# Mutating a minibinder against a single-stranded DNA-binding protein

The target is a single-stranded DNA-binding protein from Burkholderiales.

Target sequence: MSELASIPKTGNTIAPMEVVVRGKIDAVRRHEQKRYTRILTPAPDAYSRPQTVEIRSNQQLGQKGDEITVKATLGGYTRKPFKSTDRETGEVSSITPVDMTLDAVE

Starting binder: SSEEERRVAQYNRAAFLFIRQMQAGRATQEMMETLQKIWEALFGGGEPDFERAERLAAEFARLVEEAEERARRQ

Predicted structure:
Amino acid sequence: MSELASIPKTGNTIAPMEVVVRGKIDAVRRHEQKRYTRILTPAPDAYSRPQTVEIRSNQQLGQKGDEITVKATLGGYTRKPFKSTDRETGEVSSITPVDMTLDAVE
Amino acid sequence: SSEEERRVAQYNRAAFLFIRQMQAGRATQEMMETLQKIWEALFGGGEPDFERAERLAAEFARLVEEAEERARRQ
């Protein structure tokens, strides 16, 4: 039993649906007992603008102006599917929207 | 930089595109599932399969383009 727990972990490996967010804190807000940290991230490729990402957490991740690196989990819920038709081919597909959240790994 | 940095960078590129779709209200289950497959190709055990990850990233980009096109027609 213990060999499963003691060997396979690596400190640098990310789990499924985790993401590493690096950037400068642009804003912090509080709502109830949660903190929402807005991070301005570098552009994801040469053809994109920098983007902001908001991460929910229990603990404060930093303050405006801080450069941080944080691991977050993508979670959320599916919504009701709808039909969409490709204009060029006439193909009909079922699209299932997802409402997702980013929660800091604390 | 290490192989681990390459794996994380390749995965994060797709993950940030997904987050952009989330924030715009355009994220779909198919995007999420494709992102998970990219994770599996890079982190799922054994040797990372960078070629498979690149093919999946191309599929992911197509899904994003389709979602953005749908939004332009609303």

All structures and binding changes described here are computed predictions rather than laboratory measurements.

## Gln29→Glu

The starting binder is the first template, meaning the best design so far. Its Gln29, in helix 2, rests against target Thr96, and their backbones share a hydrogen bond. What happens with glutamate, similar in shape but negatively charged?

Predicted affinity falls. Glu29 keeps both interactions, so the contacts do not explain the loss.

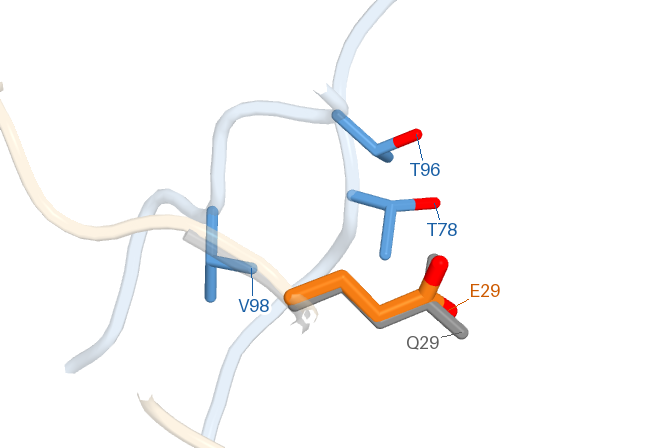
Gln29→Glu, with the old side chain gray, the new one orange and target Thr78, Thr96 and Val98 blue. Only one of the repeated predictions is pictured each time, with dashes for its possible hydrogen bonds; some don't hold up in repeat predictions, and the text doesn't count them.

## Phe43→Arg

Phe43, in binder helix 2, lies against target Ile14. How does arginine fare in its place?

The variant underperforms in silico. Arg43 finds no lasting contact with the target, probably because a charged group is a poor partner for isoleucine's hydrocarbon side chain.

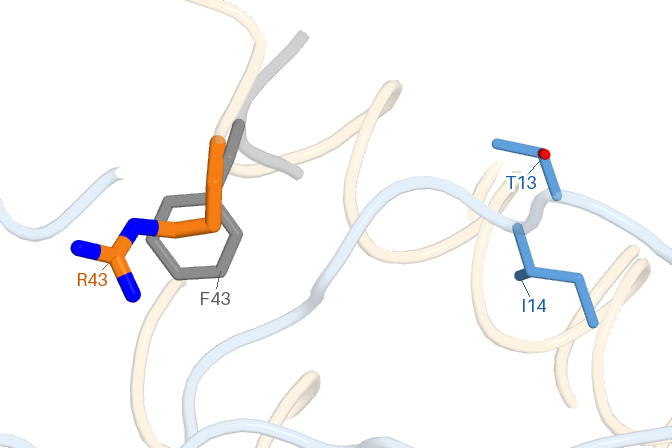
Phe43→Arg beside target Thr13 and Ile14.

## Asn12→Val

In binder helix 1, Asn12 touches target Val20 and hydrogen-bonds to its backbone. What does a nonpolar valine do here?

Predicted affinity falls sharply. Val12 makes no stable target contact, and nearby contacts shift, with binder Phe16 losing target Val21. Valine's side chain cannot form a hydrogen bond, so the mutation likely removes an anchor to the target strand.

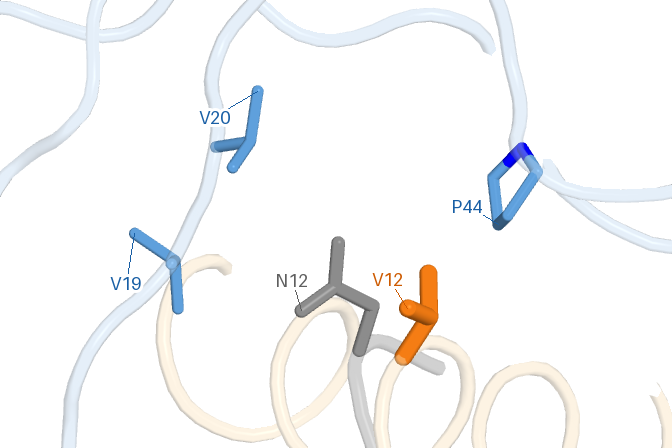
Asn12→Val with target Val19, Val20 and Pro44.

## Thr28→Met

Thr28, in the loop between binder helices 1 and 2, leans on target Ile95. Does a longer, more hydrophobic methionine change the outcome?

It brings a predicted loss. Met28 still meets Ile95, so the local contacts offer no clear cause. Threonine often caps the start of a helix, a role that may be lost here.

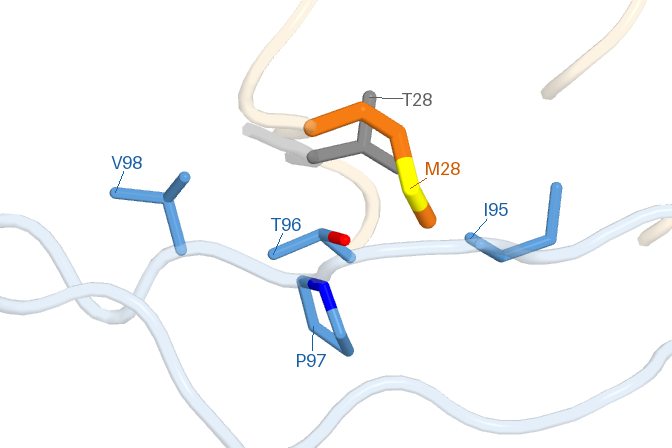
Thr28→Met near target Ile95, Thr96, Pro97 and Val98.

## Tyr11→Phe

Tyr11, in binder helix 1, contacts target Ile14 and hydrogen-bonds to the backbone of target Glu18. What follows when phenylalanine removes its hydroxyl?

Predicted affinity is about unchanged, and the template keeps tyrosine. Phe11 settles against target Met17 instead, as binder Trp39 also reaches that residue. The new packing may offset the missing bond.

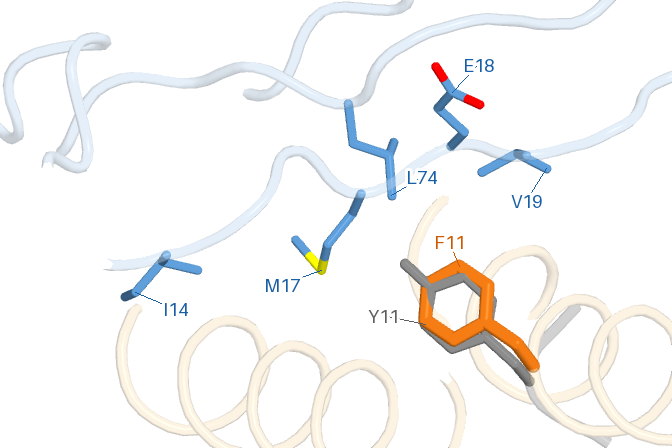
Tyr11→Phe among target Ile14, Met17, Glu18, Val19 and Leu74.

## Ala15→Met

The binder's Ala15, in helix 1, touches target Val19. How does the interface respond to a much larger methionine?

The variant performs about like the template in silico and is not kept. Met15 reaches target Leu74 as well as Val19. There appears to be room, though the cost of ordering a flexible side chain may cancel the added contact.

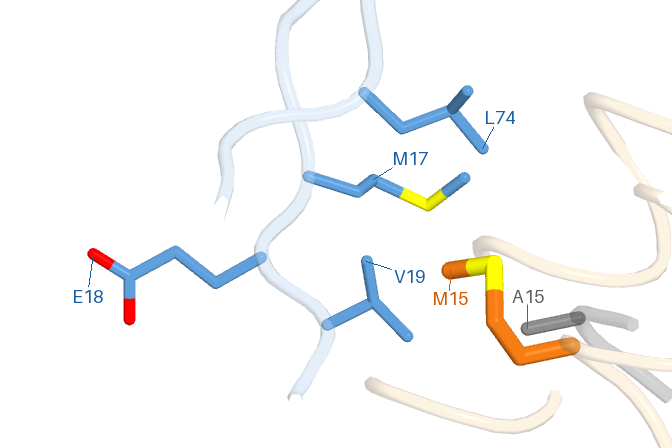
Ala15→Met with target Met17, Glu18, Val19 and Leu74.

## Phe18→His

Phe18, in binder helix 1, sits against target Leu74 and Met100. What is the effect of histidine, a smaller and more polar ring?

The predicted loss is large. His18 retains Leu74 but loses Met100. A plausible cause is that its ring nitrogens are poorly satisfied against a nonpolar surface.

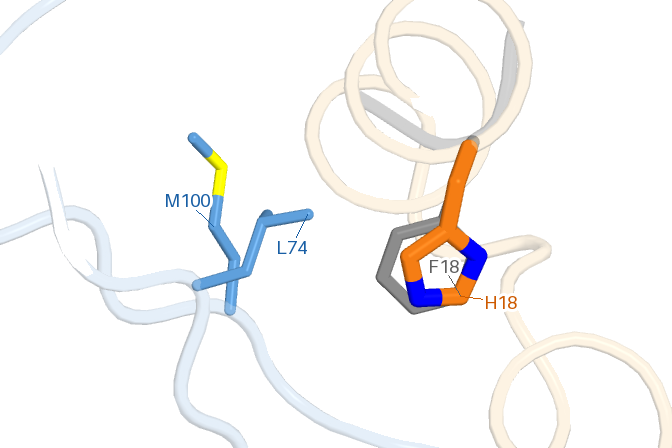
Phe18→His beside target Leu74 and Met100.

## Phe18→Leu

The same binder Phe18, with its contacts to target Leu74 and Met100, now becomes leucine. How does a smaller, nonaromatic hydrophobe compare?

Predicted affinity rises, and this variant becomes the template. Leu18 touches Leu74, while binder Ile19 picks up target Met100 and gives up target Val19. Histidine kept the same direct contact, so contacts at this position cannot alone explain the difference. The site seems to prefer a nonpolar side chain, and leucine may fit more easily than phenylalanine.

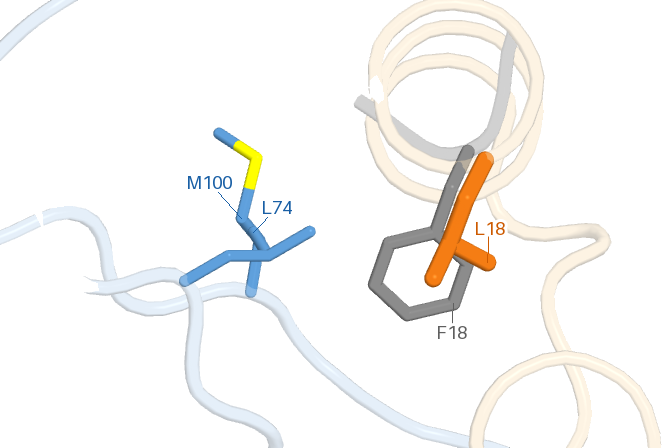
Phe18→Leu beside target Leu74 and Met100.

## Leu35→Glu

Leu35, in binder helix 2, lies against target Met17. What happens when glutamate replaces it in the new template?

Predicted affinity falls steeply. The binder can no longer be placed on the target with confidence, so its new contacts are unknown. A charge here probably disrupts hydrophobic packing, either against Met17 or within the binder.

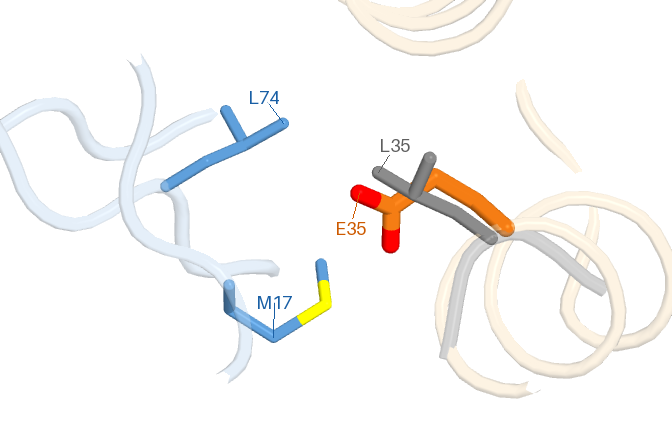
Leu35→Glu, with the variant laid onto the earlier design's pose, near target Met17 and Leu74.

## Asn12→Gln

Binder Asn12 still touches target Val20 and bonds to its backbone. What does glutamine, with the same amide on a longer arm, do?

It outperforms the template in silico and is carried forward along with Leu18. Gln12 keeps both interactions with Val20 and adds target Val19. Nearby, binder Phe16 gains target Val19 and Val53, although binder Leu18 and Met22 leave target Leu74. Taken with the valine result, this suggests that the hydrogen bond matters and that extra reach lets the helix sit better.

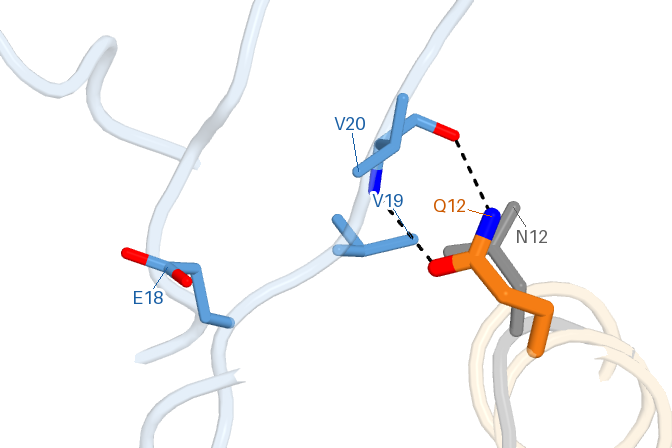
Asn12→Gln with target Glu18, Val19 and Val20.

## Phe16→Leu

Phe16, in binder helix 1, now covers target Val19, Val21 and Val53, and its backbone hydrogen-bonds to target Gln51. How does leucine fare at this position?

The result is a predicted loss. Leu16 holds only Val19, which suggests that the broad ring is needed to span this group of valines.

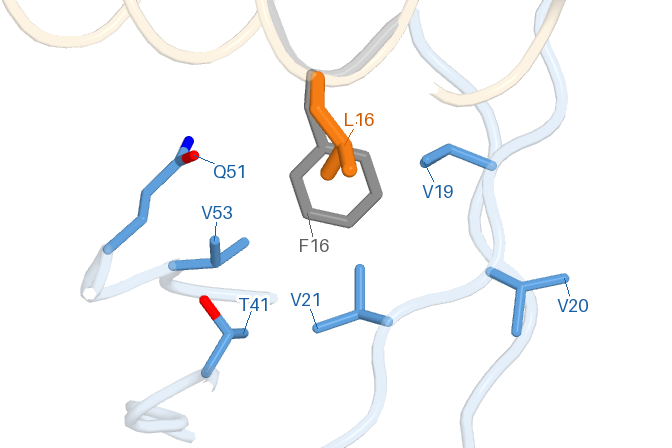
Phe16→Leu among target Val19, Val21, Gln51 and Val53.

## Arg73→His

Arg73, in binder helix 3, hydrogen-bonds to target Ser84 and lies against target Arg87, placing positive charges close together. Does a mostly neutral histidine make a difference?

Predicted affinity stays about level, and arginine remains. His73 touches and hydrogen-bonds to Arg87 but loses Ser84, so any relief from repulsion may be balanced by that loss.

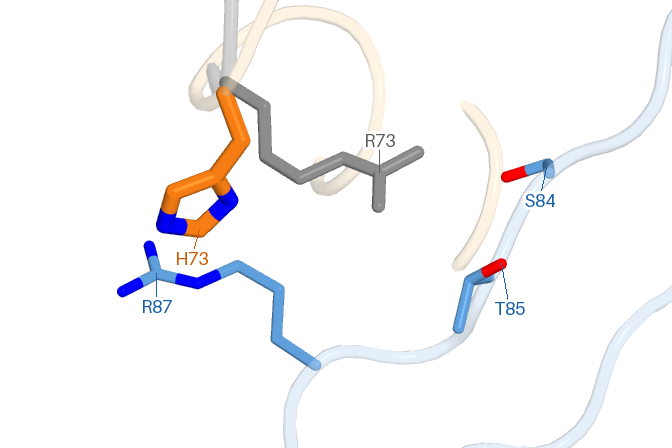
Arg73→His near target Ser84, Thr85 and Arg87.

## Gln36→His

Gln36, in binder helix 2, rests on target Met17. What comes of exchanging its amide for a histidine ring?

There is no clear predicted gain or loss, and the template stands. His36 also meets Met17, so either polar side chain seems able to supply this contact.

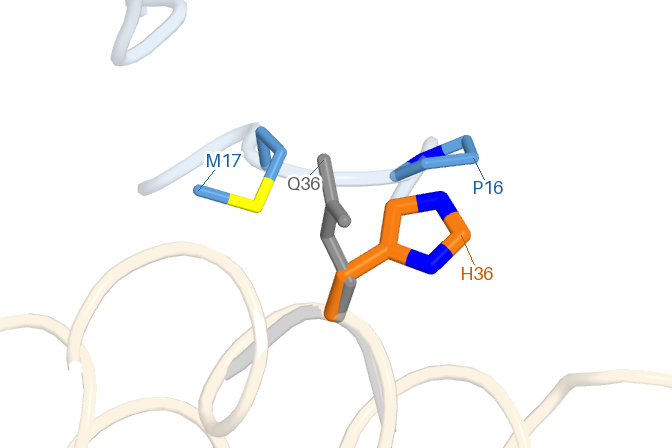
Gln36→His beside target Pro16 and Met17.

## Trp39→Val

Trp39, in binder helix 2, lies across Ile14, Ala15 and Pro16 of a target loop and hydrogen-bonds to the Ile14 backbone. How does a compact valine compare?

The variant underperforms by a wide margin in silico. Val39 reaches only Pro16, and binder Ala15 and Phe16 both lose target Val19. Valine has neither the indole's broad face nor its hydrogen-bond donor, and both probably help hold this loop.

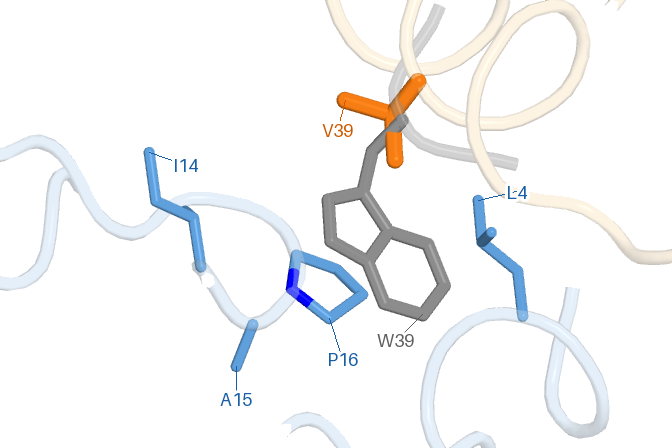
Trp39→Val with target Leu4, Ile14, Ala15 and Pro16.

## Ala27→Tyr

Ala27, in the loop after binder helix 1, touches target Met100 and forms a backbone-to-backbone hydrogen bond with target Val98. What does the larger surface of tyrosine bring?

It brings a large predicted loss. Tyr27 leans on Val98, but its backbone bond and Met100 contact are gone, and contacts along helix 1 rearrange. The ring likely keeps the loop from approaching closely enough to pair with the target strand.

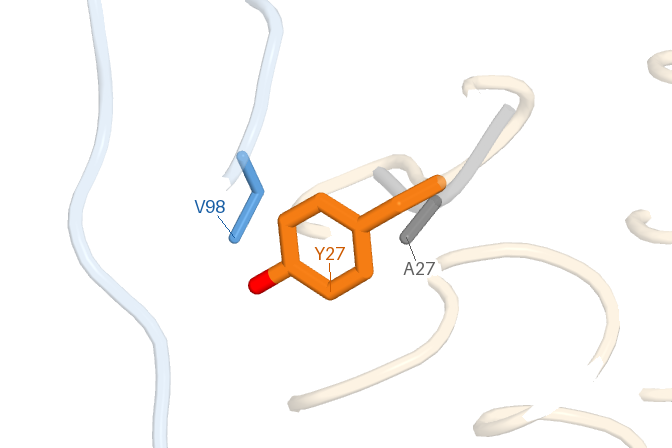
Ala27→Tyr at target Val98, with the old binder laid onto the new pose.

## Arg70→Glu

Arg70, in binder helix 3, contacts target Phe82 and Ile95. What happens when its charge is reversed?

Predicted affinity hardly moves, and the mutation is not adopted. Glu70 keeps Phe82 and hydrogen-bonds to target Ser84, while binder Glu66 takes over Ile95. This region seems able to trade one contact for another.

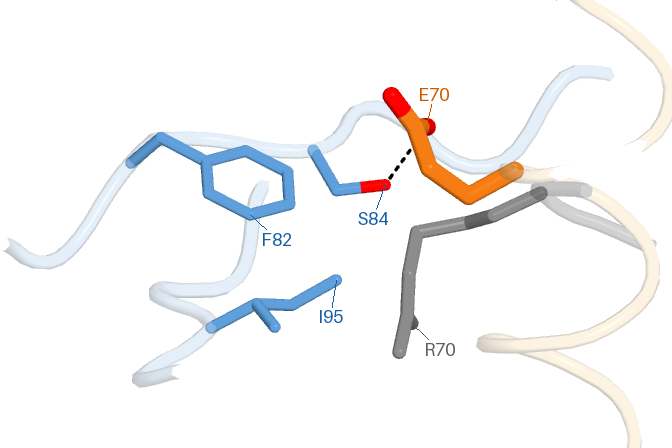
Arg70→Glu with target Phe82, Ser84 and Ile95.

## Arg73→Pro

Binder Arg73 still bonds to target Ser84 and sits against target Arg87. How does proline, which constrains the backbone, behave here?

The variant roughly matches the template in silico and is not kept. Pro73 only grazes Arg87, which now hydrogen-bonds to the backbone of binder Arg72. So near the chain's end, proline has little helix to disrupt, and together with the histidine result this suggests that the position contributes little.

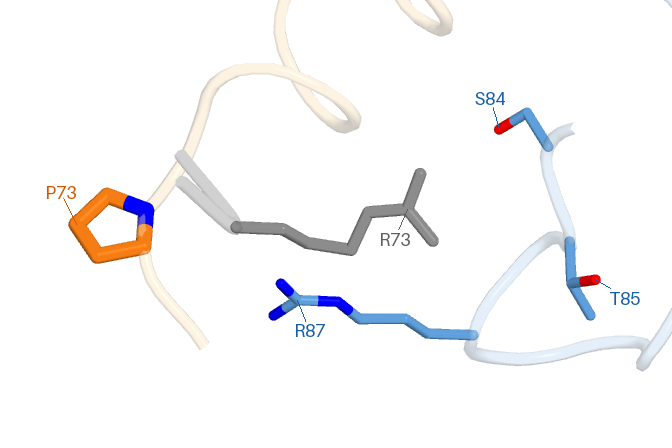
Arg73→Pro near target Ser84, Thr85 and Arg87.

## The resulting design

The best design carries Phe18→Leu and Asn12→Gln. It shows a large predicted gain over the starting binder, and its interface is modelled with confidence.

Final binder: SSEEERRVAQYQRAAFLLIRQMQAGRATQEMMETLQKIWEALFGGGEPDFERAERLAAEFARLVEEAEERARRQ

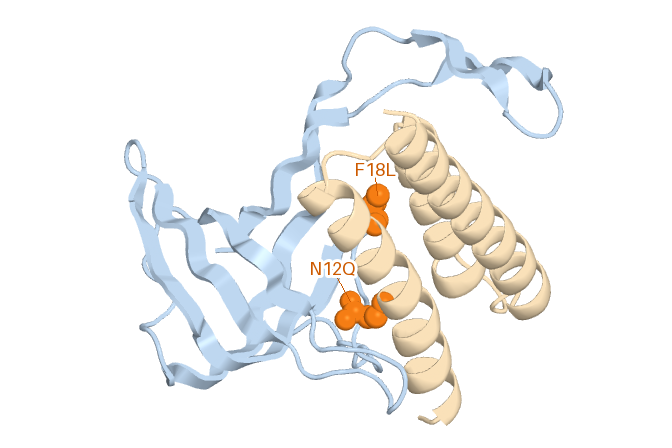
The whole final complex, with the target pale blue, the binder pale orange and the mutated side chains, Gln12 and Leu18, as orange spheres.

## What this target wants from a binder

The predictions favor a nonpolar face on helix 1 laid across the target's strands. At binder position 16 they prefer phenylalanine to leucine for spanning target Val19, Val21 and Val53. At position 18 they prefer leucine, which ends up against target Met100. Binder Ile19 and Met22 extend this face, though neither is tested by mutation.

They also favor hydrogen bonds to the target's backbone. Binder position 12 does best with glutamine reaching target Val20, position 39 with tryptophan covering the target loop from Ile14 to Pro16, and position 27 with a small alanine whose backbone pairs with target Val98. Thr28 and Gln29 are worth keeping beside it.

The changes to avoid are charge at binder positions 35 and 43, a polar ring at 18, bulk at 27, and a short nonpolar side chain at 12 or 39. Binder positions 11, 15, 36, 70 and 73 tolerate the mutations tried, but none of those yields a predicted gain.